Antibody Fv variants against an ANTAR domain-containing protein

Target, an ANTAR domain-containing protein from Actinomycetota (possibly a single domain of it): MSLTEELEATETESARVERWRAETLMRVGYDAASAAGLAARSDIDLHRAIELIEAGCPAETALRILL

Starting Fv: VH: EVQLVQSGAEVKKPGSSVKVSCKASGGSLNRHTSSWVRQAPGQGLEWMGVIDIPAGNTNYAQKFQGRVTITADESTSTAYMELSSLRSEDTAVYYCARRYYDEETGETGDYWGQGTLVTVSS VL: NFMLTQPHSVSESPGKTVTISCTRSSGDIDIITLQWYQQRPGSAPTTVIYDASKRPSGVPDRFSGSIDSSSNSASLTISGLKTEDEADYYCQSLDVSVRQRVFGGGTKLTVL

Folding the sequences together gives this model.
């Protein structure tokens, strides 16, 4: 595998993880724009984002806590 | 390592209320949820509700809505669960649990208290 | 609203492998909220699997978790069974539609 192919594979995996993160966040109640913003930041813990929704925190408030 | 210590066993009359405490020590709890789970004798685990301590929001299982109140006092690192209008079928061990997240490893899980036996009998 | 169905009991000999199933009754099984707990007699539960397949530190690597999408189930597999593995095991997941945590009914593992 060439260096270019390794970089593309790594970039593709990162993009797949980010898409999975966004889809997961939307499934639990974040709107598409918010989910995309949270998913793009790898430092945002999905478990914490889900826990806020589980406890009944409005998504807008959850965004302020997470960001 | 966080440790959760719950208040001692209680014997209650039907129609009364019980308030179980759960004190955390040995770590930062700024971003942890506190949940409550009960287990009747010989039965499985039953989720009762959760508080998100930093945000202050609560959510309760439908079965307990109107009878359960979960609160927290951040100054003492203590969470509370109060169950009112007690009945004999509320006889159970009541557990508190606190979610943890390790930012370095991505590990998540729960710390659990030792359990508090509440017996409801006439 | 969904339920998580587990077998009531399973048994197997020391050194062997056991698999405990957890079947979700409606909606697709969710990896990120799926956890397994071990509860030994007289003790509080402890987490043995999170995110359907990951082990917290301190949990032996003979514990593993998996998902089977075709049967809409999760499995806890314990290989190299030891007598200390004798316990009740519970799966748990979040029902996002009603924001409720759901436990399976529990499985009593006997090591004979």
């Amino acid at each position: 595998m060439s260096l270019t192919e390794e970089l593309e594979a790594t970039e593709t995996e990162s993009a797949r993880v980010e898409r999975w993160r966004a889809e997961t966040l939307m499934r639990v109640g974040y709107d598409a724009a918010s989910a995309a913003g949270l998913a793009a930041r790898s430092d945002i813990d999905l478990h914490r984002a889900i826990e806020l929704i589980e406890a009944g925190c409005p998504a807008e408030t959850a965004l302020r806590i997470l960001l | 390592e966080v440790q959760l210590v719950q208040s001692g066993a209680e014997v209650k009359k039907p129609g009364s209320s019980v308030k179980v405490s759960c004190k955390a020590s040995g770590g930062s709890l700024n971003r942890h949820t506190s949940s409550w789970v009960r287990q009747a004798p010989g039965q499985g685990l039953e989720w009762m509700g959760v508080i998100d301590i930093p945000a202050g929001n609560t959510n309760y299982a439908q079965k307990f809505q109107g009878r359960v109140t979960i609160t927290a006092d951040e100054s003492t690192s203590t969470a509370y669960m109060e169950l009112s209008s007690l009945r004999s079928e509320d006889t159970a061990v009541y557990y508190c649990a606190r979610r943890y997240y390790d930012e370095e490893t991505g590990e998540t899980g729960d710390y659990w208290g030792q359990g508090t036996l509440v017996t409801v009998s006439s | 609203n969904f339920m998580l169905t587990q077998p009531h009991s399973v048994s197997e000999s020391p050194g062997k492998t056991v698999t405990i199933s957890c079947t979700r009754s409606s909606g697709d099984i969710d990896i990120i909220t799926l956890q397994w707990y071990q509860q030994r007699p007289g003790s509080a539960p402890t987490t043995v699997i999170y995110d359907a397949s990951k082990r917290p530190s301190g949990v032996p690597d003979r514990f593993s978790g998996s998902i089977d999408s075709s049967s809409n189930s999760a499995s806890l597999t314990i290989s190299g069974l030891k007598t200390e593995d004798e316990a009740d095991y519970y799966c748990q997941s979040l029902d996002v539609s009603v924001r409720q945590r759901v436990f399976g009914g529990g499985t009593k593992l006997t090591v004979l």

The site was mostly helical. One stretch of the target supplied Trp20, Thr24, Arg27 and Val28. Another, from Asp45 to Cys57, mixed nonpolar residues (Leu46, Ile50, Ile53, Ala55) with His47 and the charged Asp45, Arg48, Glu51 and Glu54. Binder residues carry the prefix H: (heavy chain) or L: (light chain), and target residues carry none. Numbering is sequential along each chain and follows no antibody scheme.

Each trial tested a mutation on the parent, meaning the best design up to that point. Every structure and binding outcome described here was computed, and none was measured.

1. L:V96A, in CDR-L3, was predicted to leave the binder about as potent as the parent. L:Val96 rested against Val28, and alanine kept that contact. A smaller nonpolar side chain apparently sufficed here, but it offered no advantage and was not carried forward.

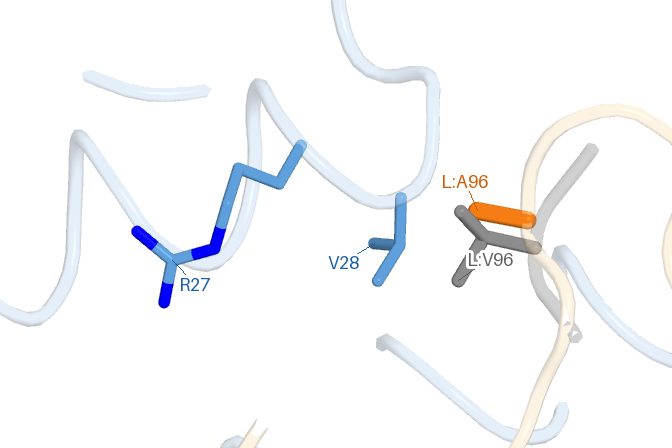
L:V96A beside target Arg27 and Val28, with the old side chain in gray, the new one in orange and target residues in blue. These views use one predicted model apiece and draw its polar contacts as dashes; the text goes by what most predictions agree on, which may be fewer bonds.

2. With H:R99V in CDR-H3, the binder was expected to bind less strongly than the parent. H:Arg99 lay against Glu51 and formed a salt bridge with it. Valine has neither the reach nor the charge to do this, which may explain the loss, although the variant could not be placed reliably on the target.

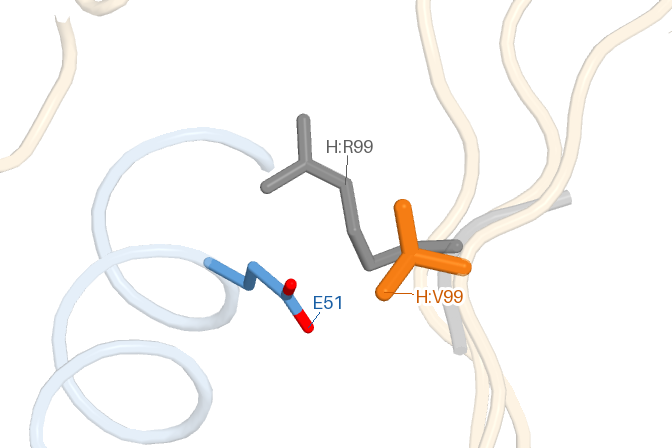
H:R99V laid onto the parent's pose, with target Glu51.

3. Set against the parent, the CDR-H3 variant H:Y101K bound tighter in the prediction. H:Tyr101 had simply leaned on Asp45, in a loop of the target. Lysine kept that contact and added a salt bridge, suggesting that a flexible, positive side chain suited this carboxylate better than a neutral ring. The variant became the parent.

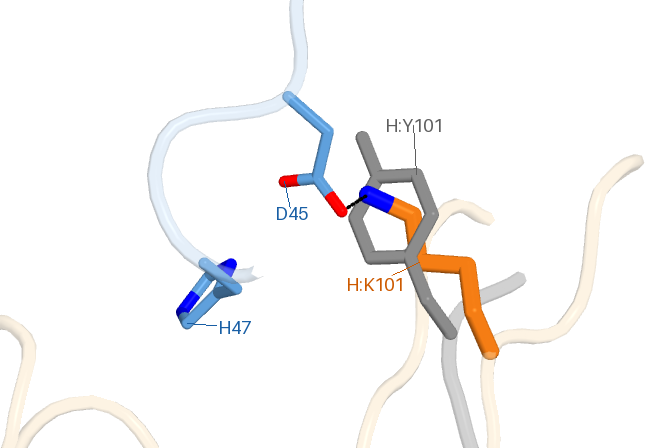
H:Y101K with target Asp45 and His47.

4. After L:I32W in CDR-L1, the binder was predicted to bind far more loosely. L:Ile32 nestled among Trp20, Leu46, His47 and Ile50, a largely nonpolar patch. Tryptophan met only Thr24 and Leu46, and the Fv shifted on the target. The indole was probably too large for the space that isoleucine filled.

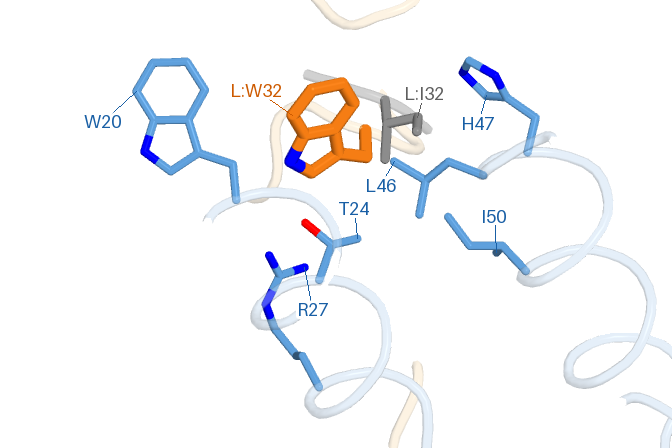
L:I32W with target Trp20, Thr24, Arg27, Leu46, His47 and Ile50.

5. With H:D52N in place in CDR-H2, modelled binding was much worse. H:Asp52 formed a salt bridge with Arg48, whereas asparagine only grazed Leu52 and Ala55. The two side chains are nearly the same size, so the missing negative charge was the likely cause.

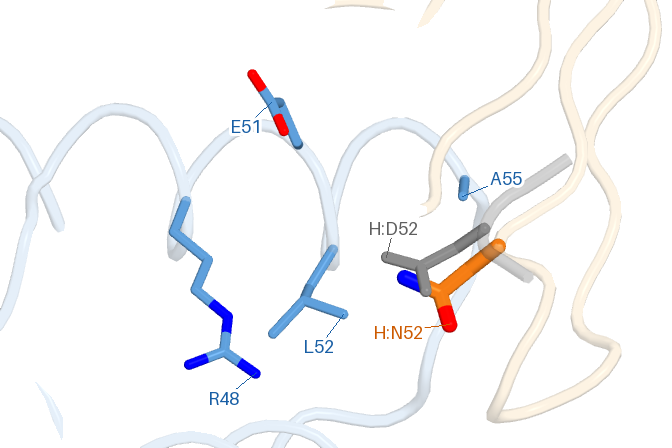
H:D52N with target Arg48, Glu51, Leu52 and Ala55.

6. The modelling suggested that H:V50W, also in CDR-H2, greatly loosened binding relative to the parent. H:Val50 sat against Glu54 and Ala55 at the end of a target helix. No dependable complex emerged for the variant, plausibly because this close approach left no room for a large ring.

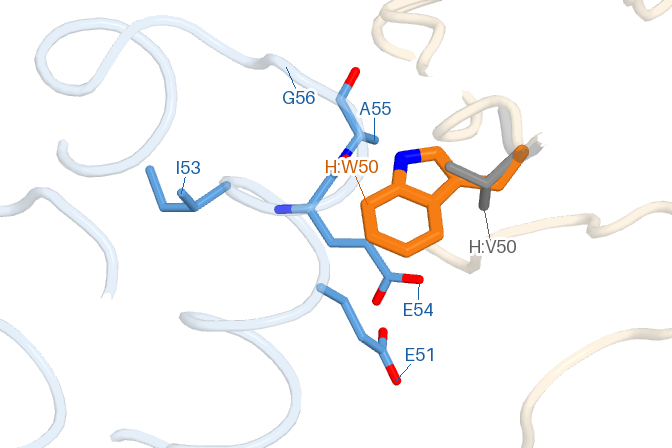
H:V50W laid onto the parent's pose, with target Glu51, Ile53, Glu54, Ala55 and Gly56.

7. H:T33K, in CDR-H1, was predicted to make the binder far less potent. H:Thr33 packed against Glu51, and the lysine variant had no clear placement on the target. Lysine can pair with glutamate, but only at a suitable distance and angle, and it may have been too long for a position already touching Glu51.

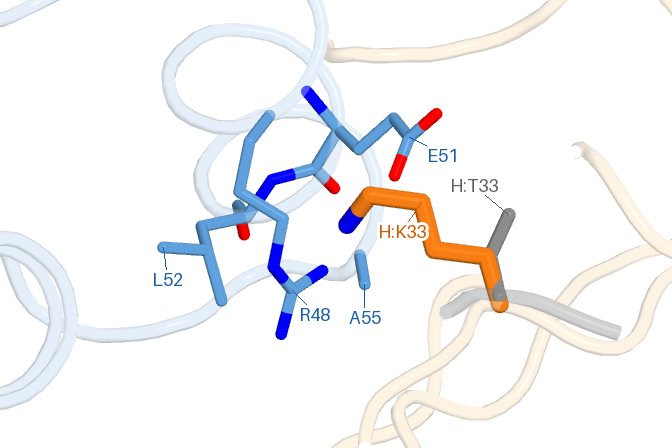
H:T33K laid onto the parent's pose, with target Arg48, Glu51, Leu52 and Ala55.

8. Once mutated by H:R99Y, the binder was expected to bind much less strongly. Tyrosine offered bulk but could not reproduce the salt bridge from H:Arg99 to Glu51, and the variant's binding mode was uncertain. Together with the valine result, this pointed to a need for positive charge on a long, flexible side chain.

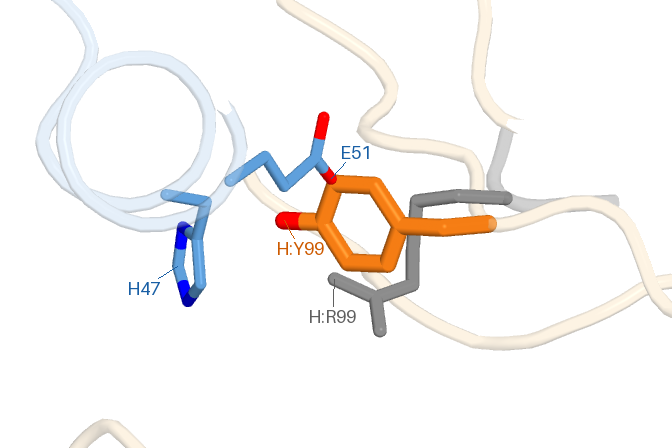
H:R99Y laid onto the parent's pose, with target His47 and Glu51.

9. The CDR-H1 variant H:H32E and the parent came out about equal in predicted binding. H:His32 only brushed Arg48 and Glu51, and glutamate made no lasting contact with the target. The position seemed too peripheral in this parent for the new charge to matter, and histidine was retained.

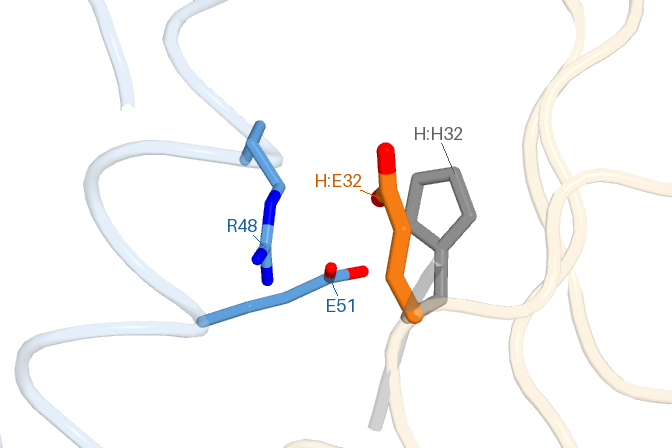
H:H32E with target Arg48 and Glu51.

10. After L:L94V in CDR-L3, computed binding was far looser. L:Leu94 lay against Glu54, while the variant gave no trustworthy pose from which to read contacts. Valine is also nonpolar, but it is shorter and branches nearer the backbone, so leucine's reach and shape probably mattered.

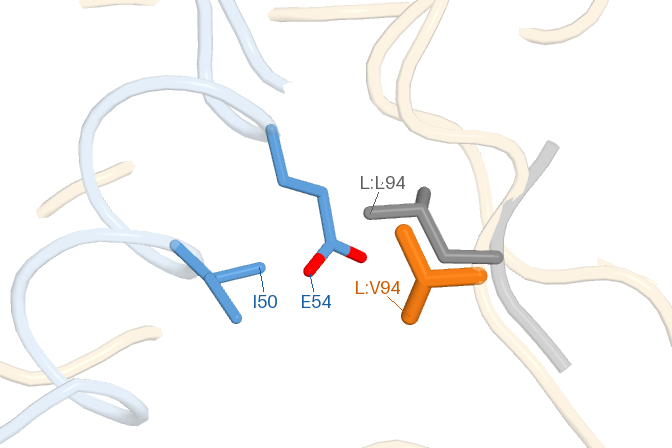
L:L94V laid onto the parent's pose, with target Ile50 and Glu54.

11. With L:R101S in CDR-L3, the binder was predicted to bind much worse. L:Arg101 both packed against Glu54 and formed a salt bridge with it, whereas serine scarcely reached it. The hydrogen bond from L:Arg99 to the backbone of Ile53 also disappeared. L:Arg101 may therefore have steadied its loop on the helix as well as pairing charges.

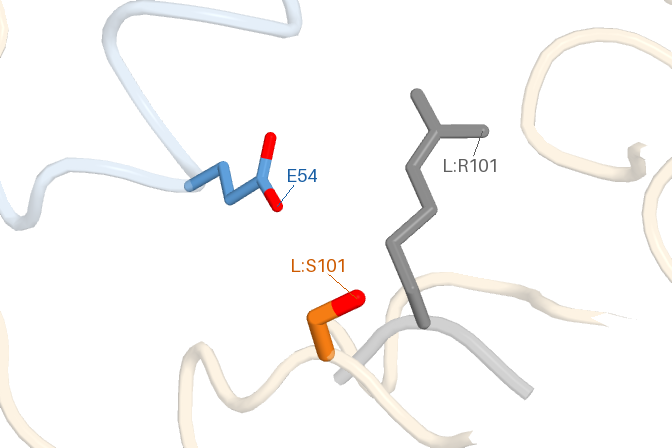
L:R101S with target Glu54.

12. The modelled complex indicated that H:T33S loosened binding sharply. H:Thr33 had contacted Glu51, but serine ended up against Ser2 at the target's N-terminus, in a different pose. Serine lacks only a methyl group, and the contacts did not fully explain so large an effect. Since lysine had also fared badly, a close fit to threonine's size seemed likely.

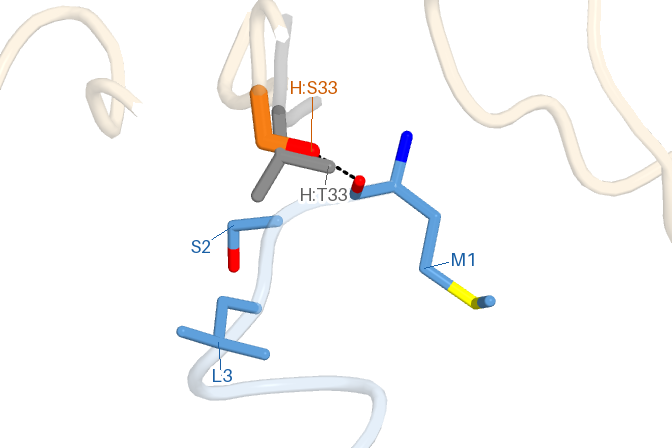
H:T33S with the parent laid onto the variant's pose, beside target Met1, Ser2 and Leu3.

13. H:T108Y, in CDR-H3, was predicted to render the binder more potent. H:Thr108 touched only His47. Tyrosine kept that contact and extended to Asp45, packing against it and forming a hydrogen bond, so its longer, hydroxyl-tipped side chain probably accounted for the gain. Elsewhere, H:His32 settled against Glu51, and H:Asp52 came close to the like charge of that glutamate. This variant, which also carried H:Y101K, became the parent.

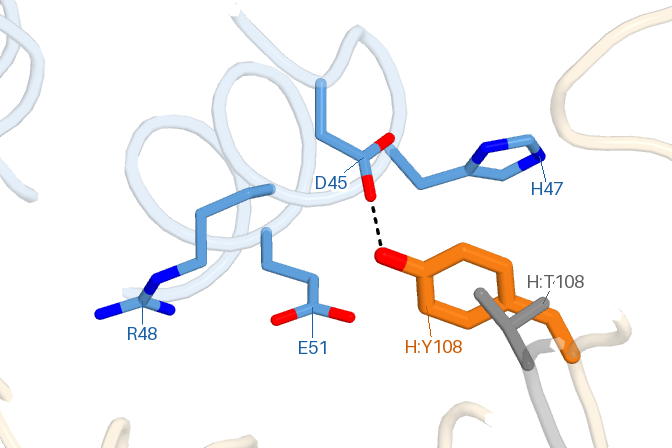
H:T108Y with target Asp45, His47, Arg48 and Glu51.

14. Carrying H:D52L, the binder was expected to bind less strongly than the new parent. Leucine traded the salt bridge with Arg48 for nonpolar contact with Leu52 and Cys57. In addition, H:His32 lost its hydrogen bond and packing with Glu51, and H:Asn57 lost contact with Ala55. Removing the negative charge near Glu51 apparently did not compensate. As with asparagine, the result suggested that the pairing with Arg48 was worth keeping.

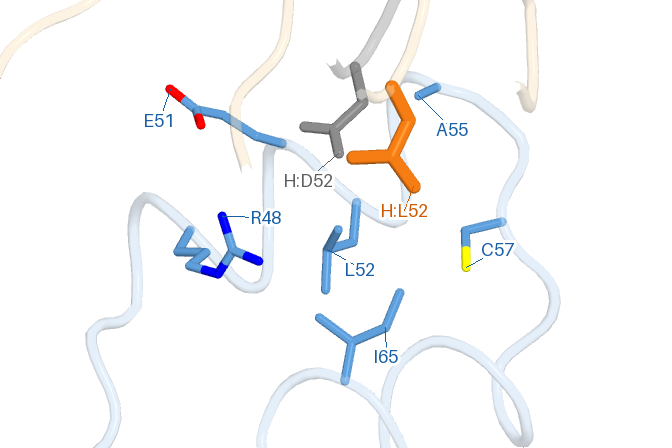
H:D52L with target Arg48, Glu51, Leu52, Ala55, Cys57 and Ile65.

15. Compared with the parent, the CDR-L1 variant L:D30F was computed to bind tighter. L:Asp30 had formed a salt bridge with Arg27 in the starting design but hardly touched it in this parent. Phenylalanine lay across Thr24, Arg27 and Val28, probably covering nonpolar surface that aspartate could not use. Hydrogen bonds appeared between H:Tyr108 and His47 and between the L:Asp28 backbone and Arg27. On the other hand, L:Arg24 approached the like-charged Arg27, H:His32 lost its hold on Glu51, and H:Arg99 no longer packed against that residue. The variant became the parent.

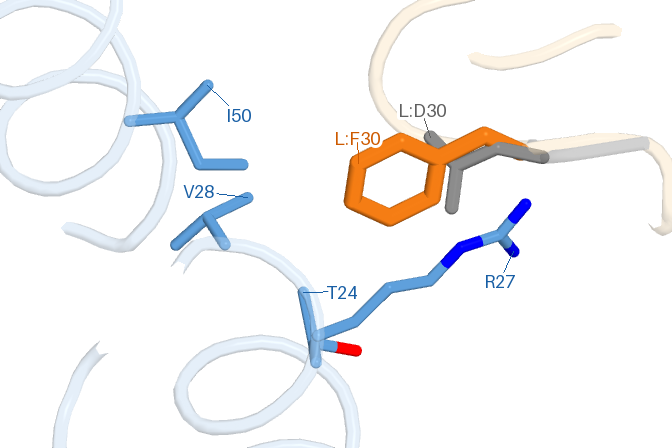
L:D30F with target Thr24, Arg27, Val28 and Ile50.

16. After L:T33I in CDR-L1, the binder was predicted to bind more loosely. L:Thr33 only skimmed Ile50, whereas isoleucine packed against it. Glu51 also regained a hydrogen bond from H:His32 and a salt bridge from H:Arg99. These seemingly favorable contacts did not explain the outcome.

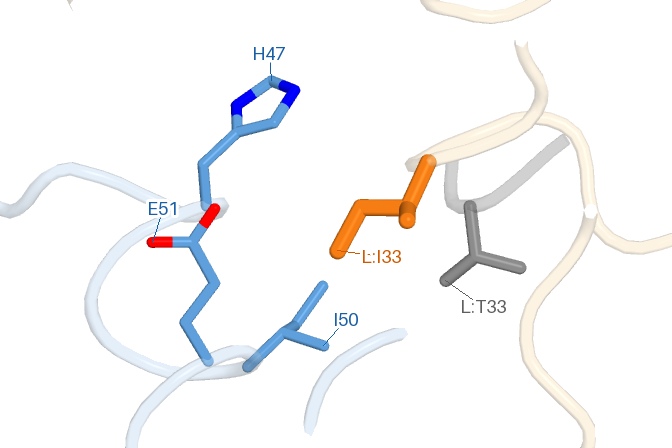
L:T33I with target His47, Ile50 and Glu51.

17. With L:I29E in CDR-L1, modelled binding was far worse. L:Ile29 had hydrogen-bonded to Arg27 through its backbone, and glutamate formed a salt bridge with that arginine instead. L:Arg24 no longer lay near Arg27, but the L:Asp28 backbone bond to Arg27 and the contact of L:Phe30 with Thr24 were lost too. Isoleucine may have supported the shape of the loop, a role the new charge pair could not replace.

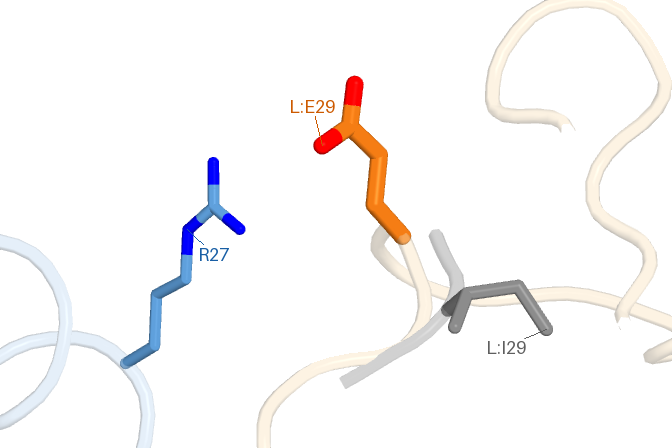
L:I29E with target Arg27.

The best design was that of trial 15, which combined H:Y101K, H:T108Y and L:D30F. It was predicted to bind far better than the starting Fv, and its interface was modelled with confidence.

Final Fv: VH: EVQLVQSGAEVKKPGSSVKVSCKASGGSLNRHTSSWVRQAPGQGLEWMGVIDIPAGNTNYAQKFQGRVTITADESTSTAYMELSSLRSEDTAVYYCARRYKDEETGEYGDYWGQGTLVTVSS VL: NFMLTQPHSVSESPGKTVTISCTRSSGDIFIITLQWYQQRPGSAPTTVIYDASKRPSGVPDRFSGSIDSSSNSASLTISGLKTEDEADYYCQSLDVSVRQRVFGGGTKLTVL

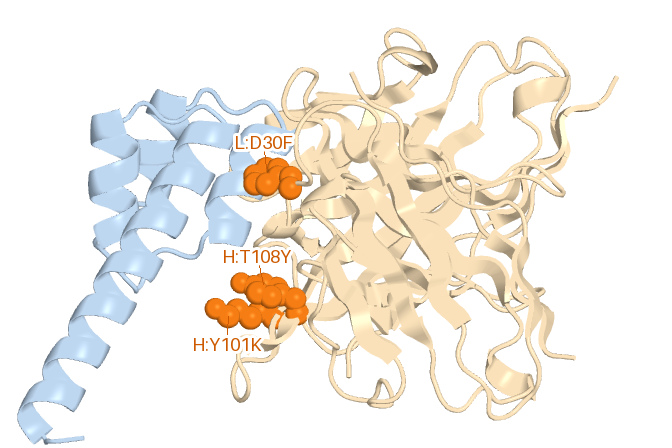
The whole final complex, with the target in pale blue, the binder in pale orange and the side chains changed by H:Y101K, H:T108Y and L:D30F as orange spheres.

Against this target, the predictions favored well-placed opposite charges: H:Lys101 for Asp45, H:Asp52 for Arg48 and L:Arg101 for Glu54. They also preferred H:Arg99 to valine or tyrosine near Glu51, although that salt bridge was absent from the final model. Aromatic rings were favored where they could span neighboring residues, with H:Tyr108 reaching Asp45 and His47, and L:Phe30 covering Thr24, Arg27 and Val28.

The close packing positions favored small or medium side chains: H:Thr33 on Glu51, H:Val50 on Glu54 and Ala55, L:Leu94 on Glu54, and L:Ile32 among Trp20, Leu46, His47 and Ile50. The predictions argued against tryptophan in place of H:Val50 or L:Ile32, against lengthening or trimming H:Thr33, against shortening L:Leu94, and against neutralizing the partners of Arg48, Glu51 and Glu54. They also favored keeping L:Ile29 and L:Thr33, where a new salt bridge or closer packing came with weaker predicted binding.